# Nanobody mutations at an interface with GrpE

The target is protein GrpE from an uncultured bacterium.

Target sequence: MTTKDENQIENKNEDTNDFESLENEINELKNKEQEEIEWDFTKAVSELNLLKDSLARAQADYQNLLRRVERDKLDMWIYITSNVVLKILPFVDNLERLISVTPEDLQCGSLFEWIKSTYSGIIKTLESMWIKSYDSIWQEVDANLHEVMSQLPWKQWVIIQEFEKWYKLQDKIIRHAKVIVGNWEE

Starting nanobody, numbered sequentially along the chain: QVQLQQSGGGLVQAGGSLRLSCAASGRTLYRYYTGWFRQAPGKEREFVGGINWISDRTTYADSVRGRFTISRDDAKATVYLQMNSLKPEDTAVYYCATQILYLPSGSGGPYTIWGQGTQVTVSS

Modelled complex:
């Protein structure tokens, strides 16, 4: 340490020392300015990366919200439509029953044909809304589709009478069928 | 008194077609639902399909869906079973049945009338 300074005595004058001291002060000021610039740039890059991350999260949240909104719209449509249709179905059942029990001597008029046409129109309208009904007579009972009201002597688990048809809206069961089944062997 | 008279049937080769008929005869016809059943030798009678007289909807067992078609003729009081793409497994005695809802006396329960049966044989 001291040896190195002793080997450098060739620039010994005080006039030379004044110039060297001023040059050192200038270099320190330059180093401070450079450090401040690098710190500001590092801070700016860090803030940019934070904003990029925040943007990416916001974009992901927006896409998730869009998916949730579309799902909620379908669920709401299914829920509302199912509830409204469920309240109307008993009248549709009554109209079918009225037609099925009309005496033969009353079946030969334009009134009866008009009633049947009205029933057909209601069924087609429900089908255009993706609402379908199914006949269950003489099929085996399915707990997912049928509600057993009572039993009569007939082949066990075969539906022999249907009071209400089952209906679905797309893939959702709106109403289970109300049925009578057999309770004995054939 | 209502009776069901079946016609059609017979022997056919695999891949062939037959049409069965089920005609209602008698005084009064309060028809609600007409169905077809079949019974192969040594097996239980099984539902094949049916038609609702009010709505014209048809229902088919899975084993015949797409191959069999049920239709009706109101003027003749007749239901038809059109059987296409027949297989040896379709060999059976075929029965029609009509469910009538009983109204005038207020007596309960549906009343079912059966046809006499017709043989269908599908050879390999």
């Amino acid at each position: 340490m001291t040896t190195k300074d002793e080997n450098q005595i060739e620039n010994k004058n005080e006039d030379t020392n004044d110039f060297e001291s001023l040059e050192n002060e200038i270099n320190e000021l330059k180093n401070k300015e450079q450090e401040e610039i690098e710190w500001d740039f590092t801070k700016a890059v860090s803030e940019l990366n934070l904003l990029k991350d925040s943007l990416a999260r916001a974009q992901a949240d927006y896409q998730n919200l869009l998916r949730r909104v579309e799902r909620d719209k379908l669920d709401m449509w299914i829920y509302i439509t199912s509830n409204v249709v469920l309240k109307i179905l008993p009248f549709v059942d009554n109209l079918e029953r009225l037609i099925s029990v009309t005496p033969e001597d009353l079946q030969c008029g334009s009134l009866f044909e008009w009633i049947k046409s009205t029933y057909s129109g209601i069924i087609k309208t429900l089908e255009s809304m993706w609402i379908k009904s199914y006949d269950s007579i003489w099929q085996e009972v399915d707990a997912n589709l049928h509600e057993v009201m009572s039993q009569l002597p007939w082949k066990q688990w075969v539906i022999i009478q249907e009071f209400e048809k089952w209906y679905k809206l797309q893939d959702k069961i709106i109403r289970h069928a109300k049925v009578i089944v057999g309770n004995w062997e054939e | 008194q209502v009776q069901l008279q079946q016609s059609g049937g017979g022997l056919v080769q695999a891949g062939g077609s037959l049409r069965l008929s089920c005609a209602a005869s008698g005084r009064t016809l309060y028809r609600y639902y007409t169905g077809w059943f079949r019974q192969a030798p040594g097996k239980e009678r099984e539902f094949v399909g049916g038609i609702n007289w009010i709505s014209d909807r048809t229902t088919y067992a899975d084993s015949v869906r797409g191959r069999f078609t049920i239709s009706r003729d109101d003027a003749k009081a007749t239901v038809y079973l059109q059987m296409n793409s027949l297989k040896p497994e379709d060999t059976a005695v075929y029965y029609c049945a009509t469910q009538i809802l009983y109204l005038p006396s207020g007596s309960g329960g549906p009343y079912t009338i059966w046809g006499q049966g017709t043989q269908v044989t599908v050879s390999s």

All structures and outcomes described here were computed from models of the binding interface, and none was measured.

## 1. L29S

Leu29, in the nanobody's CDR1, only grazed Glu104 on a target helix. With serine in its place, the design was predicted to bind more tightly, and it became the baseline.

Ser29 lay lightly against target Glu104 and Gln107. Nearby, binder Tyr32 traded its contact with target Ser100 for a hydrogen bond to Glu96. A small polar residue probably suited this polar patch better than a largely unused hydrophobic one.

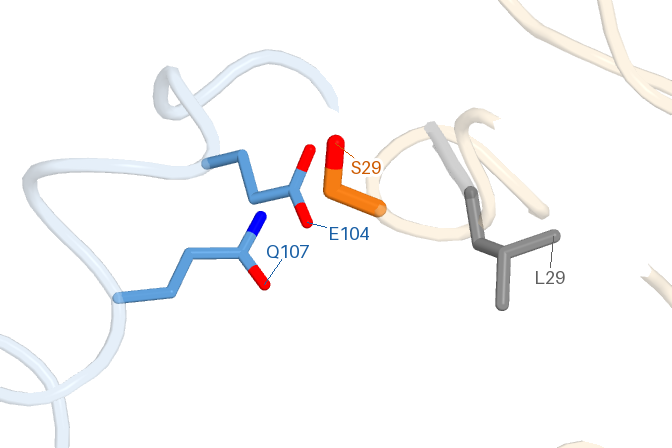
L29S beside target Glu104 and Gln107, with the old side chain in gray, the new one in orange and target residues in blue. In every panel, a dashed line is a polar contact in that particular model; the text counts only contacts that most of the models share.

## 2. S29N and P110L

Ser29 made light contact with target Glu104 and Gln107, while Pro110 in CDR3 rested against Gln161 on a target strand. Changing them to asparagine and leucine was predicted to be severely damaging, and both mutations were dropped.

The complex could not be modelled reliably. Extra bulk at 29 or the loss of proline's backbone constraint could have been responsible.

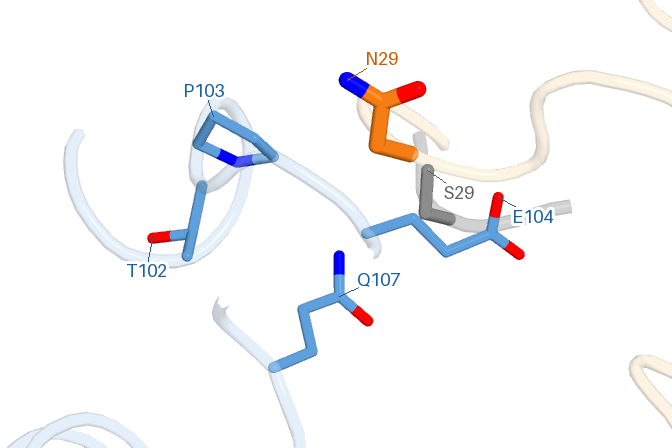
S29N with target Thr102, Pro103, Glu104 and Gln107.

## 3. L101Q

Leu101 in CDR3 just brushed Ser100 on a target helix. The glutamine variant was predicted to bind better and was carried forward.

Gln101 reached lightly to target Arg97 as well as Ser100. Elsewhere, binder Tyr30 gained a hydrogen bond to the Glu104 backbone, and framework Phe37 and Trp114 met target Trp184, although binder Glu44 lost its salt bridge to Lys155. An amide was plausibly a better neighbor than leucine for arginine and serine.

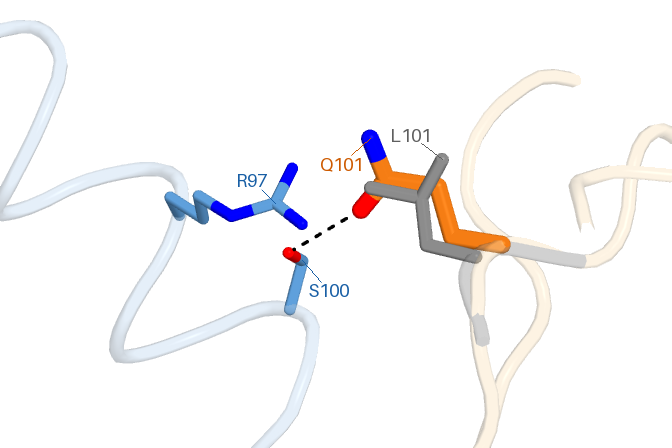
L101Q with target Arg97 and Ser100.

## 4. Y111E and T112D

Both mutations put acids into CDR3, where Tyr111 had no consistent target contact and Thr112 leaned against Trp138 in a target loop. The pair was predicted to be advantageous, and both joined the baseline.

Glu111 still had no regular partner, but Asp112 kept the Trp138 contact and added a hydrogen bond to it. Binder Gln101 also formed a hydrogen bond with target Arg97, while Ser29 and Tyr30 lost theirs to Glu104. A carboxylate is a good acceptor for an indole NH, which offered a likely explanation, though neither mutation was tested alone.

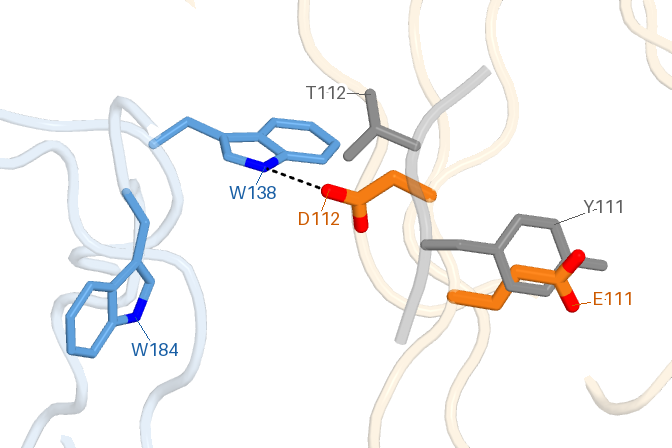
T112D and Y111E with target Trp138 and Trp184.

## 5. Y33P

Tyr33 in CDR1 lay across Asp135, Ile137 and Trp138 of the target loop. With proline there, the design was predicted to bind far more weakly, so tyrosine stayed.

No dependable binding pose emerged. Proline removed both the broad aromatic surface and the backbone NH, so it probably cost packing and may also have distorted CDR1.

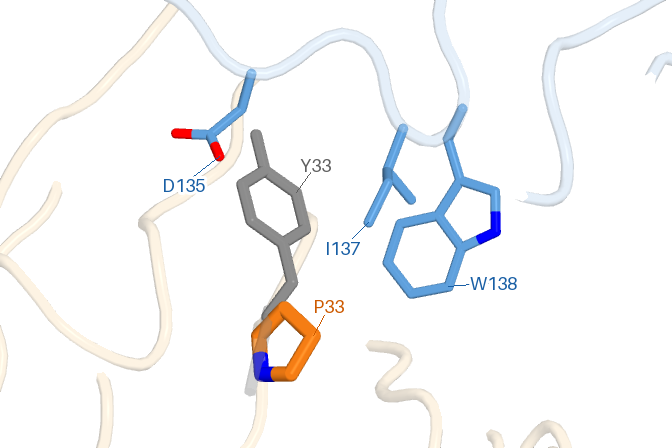
Y33P, laid onto the earlier design's pose, with target Asp135, Ile137 and Trp138.

## 6. I54F

Ile54 in CDR2 nestled among Glu96, Ile99, Ser100 and Tyr119 on the target's helices. Phenylalanine was predicted to be highly damaging and was rejected.

Phe54 retained only Ile99 and Ser100, and binder Tyr32 lost both its packing against Ile137 and its hydrogen bond to Lys165. Hydrophobicity alone seemed insufficient here: a flat ring probably could not fit where the compact, branched isoleucine had.

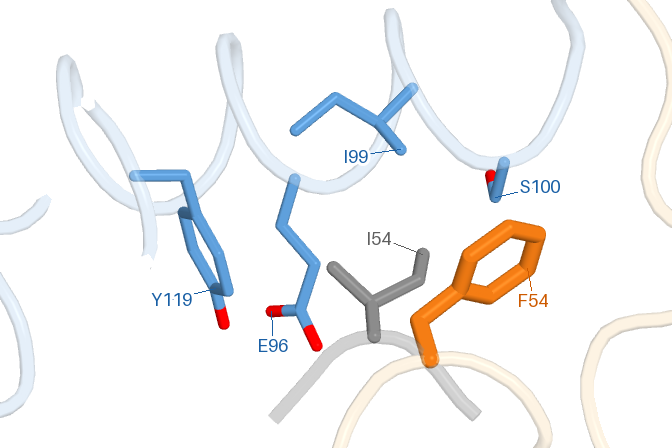
I54F with target Glu96, Ile99, Ser100 and Tyr119.

## 7. T28D

Thr28 in CDR1 used its backbone to hydrogen-bond with target Gln107. Aspartate was predicted to be tolerated, with no clear gain, and the baseline stood.

Asp28 instead made a backbone-to-backbone hydrogen bond with target Glu104, and binder Tyr32 picked up a hydrogen bond to Glu162. Both residues at 28 worked through the main chain, which may explain why the side chain mattered little.

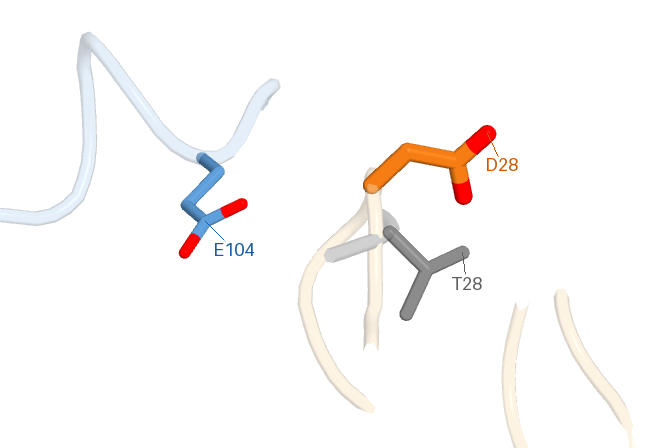
T28D with target Glu104.

## 8. G35V and Y102W

Gly35 in CDR1 was in marginal contact with target Trp138, as was Tyr102 in CDR3 with target Val101. Enlarging them to valine and tryptophan gave a design predicted to bind much worse, and neither was kept.

The prediction did not settle on a trustworthy pose. Crowding was a reasonable suspicion, but it could not be assigned to either site.

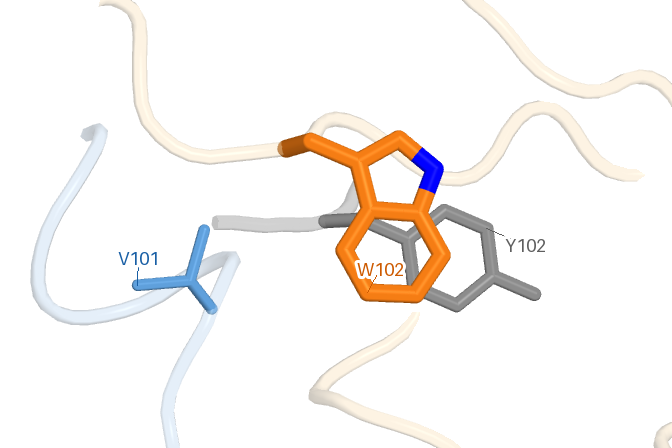
Y102W with target Val101.

## 9. D112M

Binder Asp112 both touched target Trp138 and hydrogen-bonded to it. Methionine was predicted to weaken binding, so aspartate remained.

Met112 preserved the packing without the hydrogen bond. Binder Tyr30 gained contacts with Glu104, but Tyr32, Gln101 and Pro110 lost their links to target Ile137, Arg97 and Gln161, respectively. This single mutation supported the idea that position 112 benefited from a short, strong acceptor more than from hydrophobic bulk.

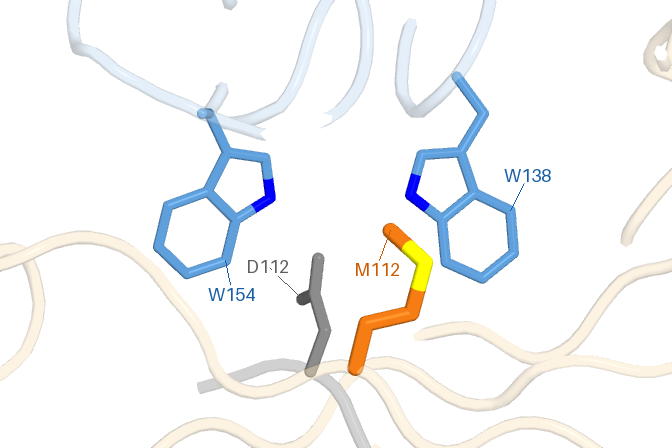
D112M with target Trp138 and Trp154.

## 10. Y33L

Here leucine replaced binder Tyr33, which covered target Asp135, Ile137 and Trp138. The variant was predicted to bind far more weakly and was set aside.

Leu33 touched the same three residues, although binder Gln101 lost its hydrogen bond to Arg97. The contacts alone did not explain so large a drop. Tyrosine's broad, flat ring may have matched the loop in a way that a branched aliphatic group could not.

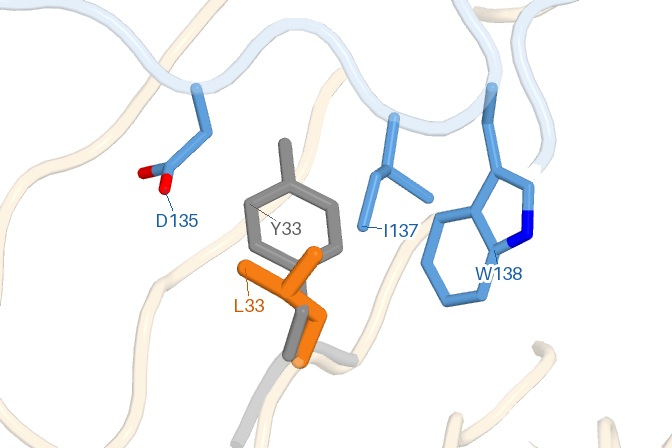
Y33L with target Asp135, Ile137 and Trp138.

## 11. G35S

Binder Gly35, at the very edge of target Trp138, was changed to serine. This design was predicted to bind worse, and glycine was retained.

Ser35 did hydrogen-bond to Trp138, and binder Tyr30 gained a backbone bond with Ser100. However, Tyr32 lost its Glu96 hydrogen bond and Ile137 contact, and framework Phe47 parted from target Gln139. Even a small side chain may have nudged the target loop out of position, which would also fit the valine result in step 8.

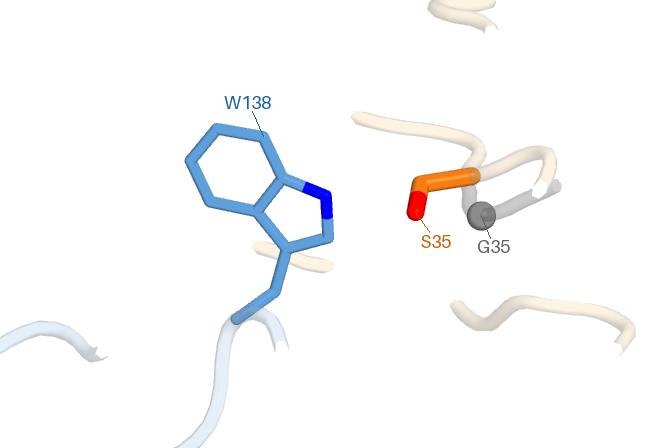
G35S with target Trp138.

## 12. S29L and D112L

In the baseline, binder Ser29 now sat against target Val101, and Asp112 held its packing and hydrogen bond with Trp138. Leucine at both positions was predicted to be very damaging, and the pair was discarded.

No credible pose was obtained. Each mutation went in a direction disfavored earlier, restoring bulk at 29 and removing the acceptor at 112, but their shares of the loss were unknown.

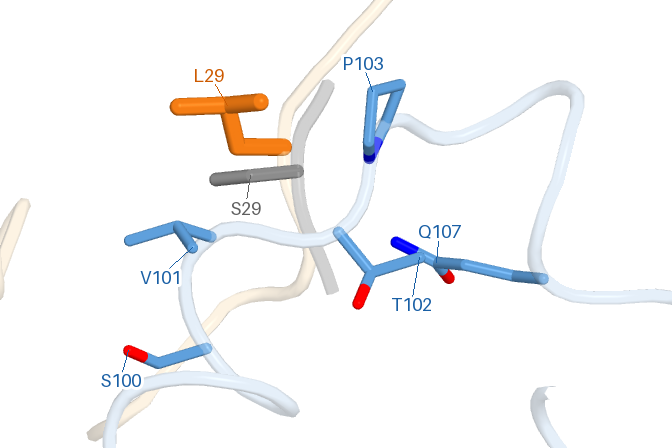
S29L with target Ser100, Val101, Thr102, Pro103 and Gln107.

## 13. R27Y and T34N

In CDR1, Arg27 lay along target Glu104 and formed a salt bridge with it, while Thr34 scarcely reached Trp138. With tyrosine and asparagine substituted, the design was predicted to bind about as well as before, and the baseline was unchanged.

Tyr27 only skimmed Glu104, and Asn34 stayed marginal to Trp138. Binder Thr28 gained a backbone bond to Glu104, while Tyr32 lost its bond to Glu96. The salt bridge appeared dispensable, perhaps because other changes offset its loss.

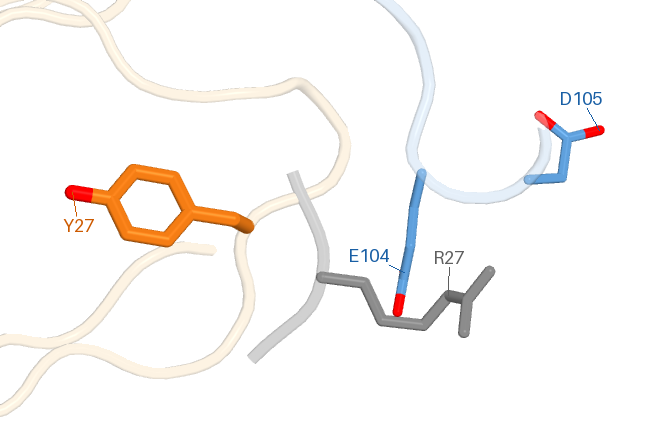
R27Y with target Glu104 and Asp105.

## 14. Y32I and R57N

Tyr32 in CDR1 hydrogen-bonded to target Glu96 and Lys165 and contacted Glu96, Ser100 and Ile137. Arg57 in CDR2 formed a salt bridge with target Glu127 and lay against Ser133, bonding to its backbone. Their replacement by isoleucine and asparagine was predicted to be damaging and was not adopted.

Ile32 kept only a faint contact with Ser100, and Asn57 only the Ser133 backbone bond. Binder Gln101 also lost its bond to Arg97. Both sites gave up polar interactions, so either could have contributed.

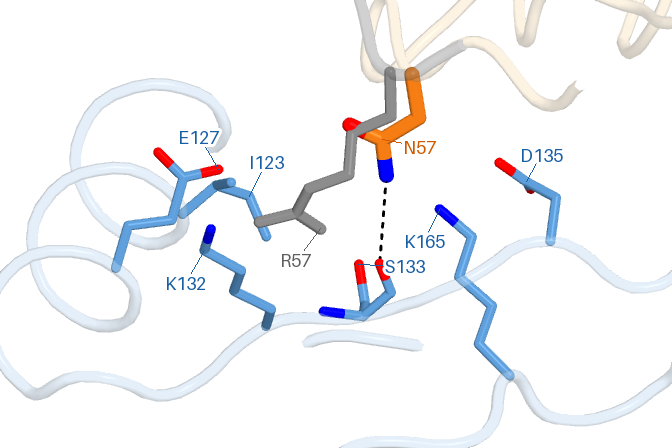
R57N with target Ile123, Glu127, Lys132, Ser133, Asp135 and Lys165.

## 15. Y33S

Serine took the place of binder Tyr33 over target Asp135, Ile137 and Trp138. The result was predicted to bind much worse, and the baseline kept its tyrosine.

The model gave no reliable arrangement of the two proteins. A hydroxyl without the ring was presumably too small to cover the loop.

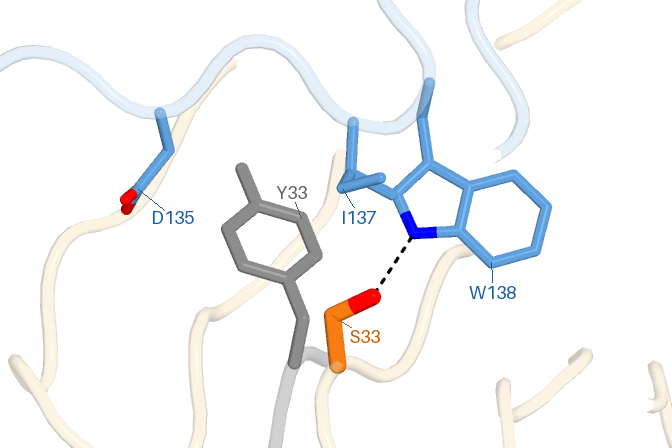
Y33S with target Asp135, Ile137 and Trp138.

## 16. Y33H and L103F

Binder Tyr33 spanned the same three target loop residues, and Leu103 in CDR3 rested against target Val101. Histidine and phenylalanine together were predicted to weaken binding greatly, and neither went forward.

His33 kept all three contacts and added a hydrogen bond to Asp135, while Phe103 still met Val101. Binder Tyr32 and Gln101, however, lost their bonds to Glu96 and Arg97. The smaller, more polar ring may have replaced tyrosine poorly, consistent with the other mutations at 33, but Phe103 could not be excluded as a cause.

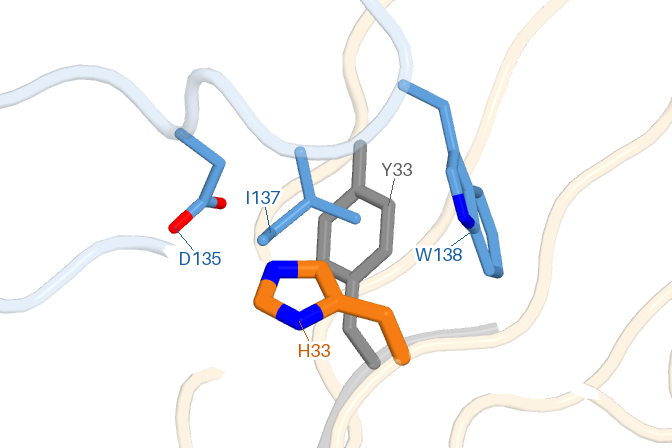
Y33H with target Asp135, Ile137 and Trp138.

## 17. Y32G

Binder Tyr32 bridged target Glu96 and Lys165 through hydrogen bonds and also touched Ser100 and Ile137. Reduced to glycine, it gave a design predicted to bind more weakly, which was not kept.

Gly32 had no lasting target contact, and binder Gln101 again lost its bond to Arg97. Together with step 14, this suggested that the position needed tyrosine's reach and hydroxyl to link the target's helix and loops.

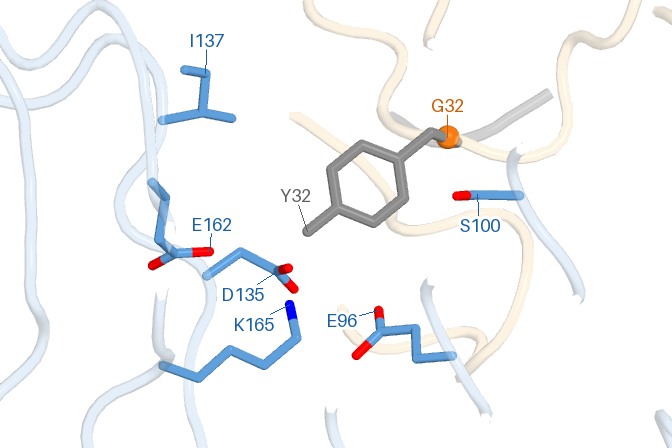
Y32G with target Glu96, Ser100, Asp135, Ile137, Glu162 and Lys165.

## What the predictions favor against GrpE

The best design was the baseline from step 4, carrying L29S, L101Q, Y111E and T112D. It had a confidently modelled interface and was predicted to bind far more tightly than the starting nanobody.

Final sequence: QVQLQQSGGGLVQAGGSLRLSCAASGRTSYRYYTGWFRQAPGKEREFVGGINWISDRTTYADSVRGRFTISRDDAKATVYLQMNSLKPEDTAVYYCATQIQYLPSGSGGPEDIWGQGTQVTVSS

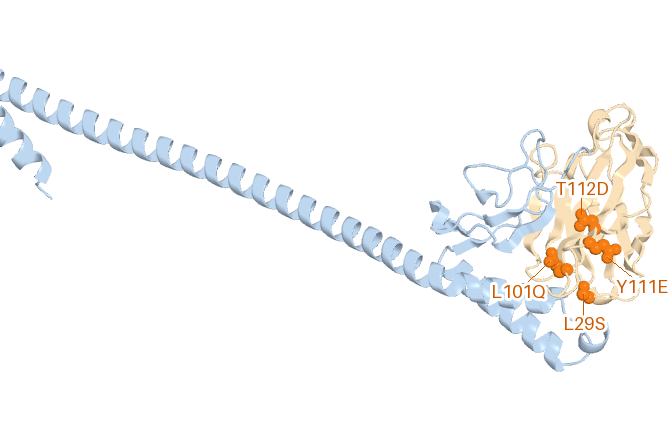
The final complex, with the target in pale blue, the binder in pale orange and side chains that differ from the start as orange spheres.

The predictions favored a close fit around the target loop bearing Asp135, Ile137 and Trp138. Binder Tyr33 covered all three, and every design that replaced it fared far worse. Phe37, Phe47, Ala97 and Gln99 also lined Trp138, and Asn52 hydrogen-bonded to Asp135 and Glu96, though these residues were never varied. Beside Trp138, the models preferred glycine at 35 and the short acceptor aspartate at 112.

On the target's helices, they favored compact, branched Ile54 against Ile99 and Tyr119, and Tyr32 bonding to Glu96 while reaching across to Lys165. Small, polar Ser29 and the amide of Gln101, facing target Arg97, were preferred to leucines. Binder Tyr30 also made broad helical contacts but went untested, and the separate contributions of Arg57 and Glu111 remained unresolved. Positions 27, 28 and 34 appeared more forgiving.

The predictions argued against added bulk at 29, 35 or 54, hydrophobic replacements at 112, and removal of either tyrosine at 32 or 33. They also cautioned against judging a mutation by one new hydrogen bond, since Ser35 and His33 each gained one in designs predicted to bind worse overall.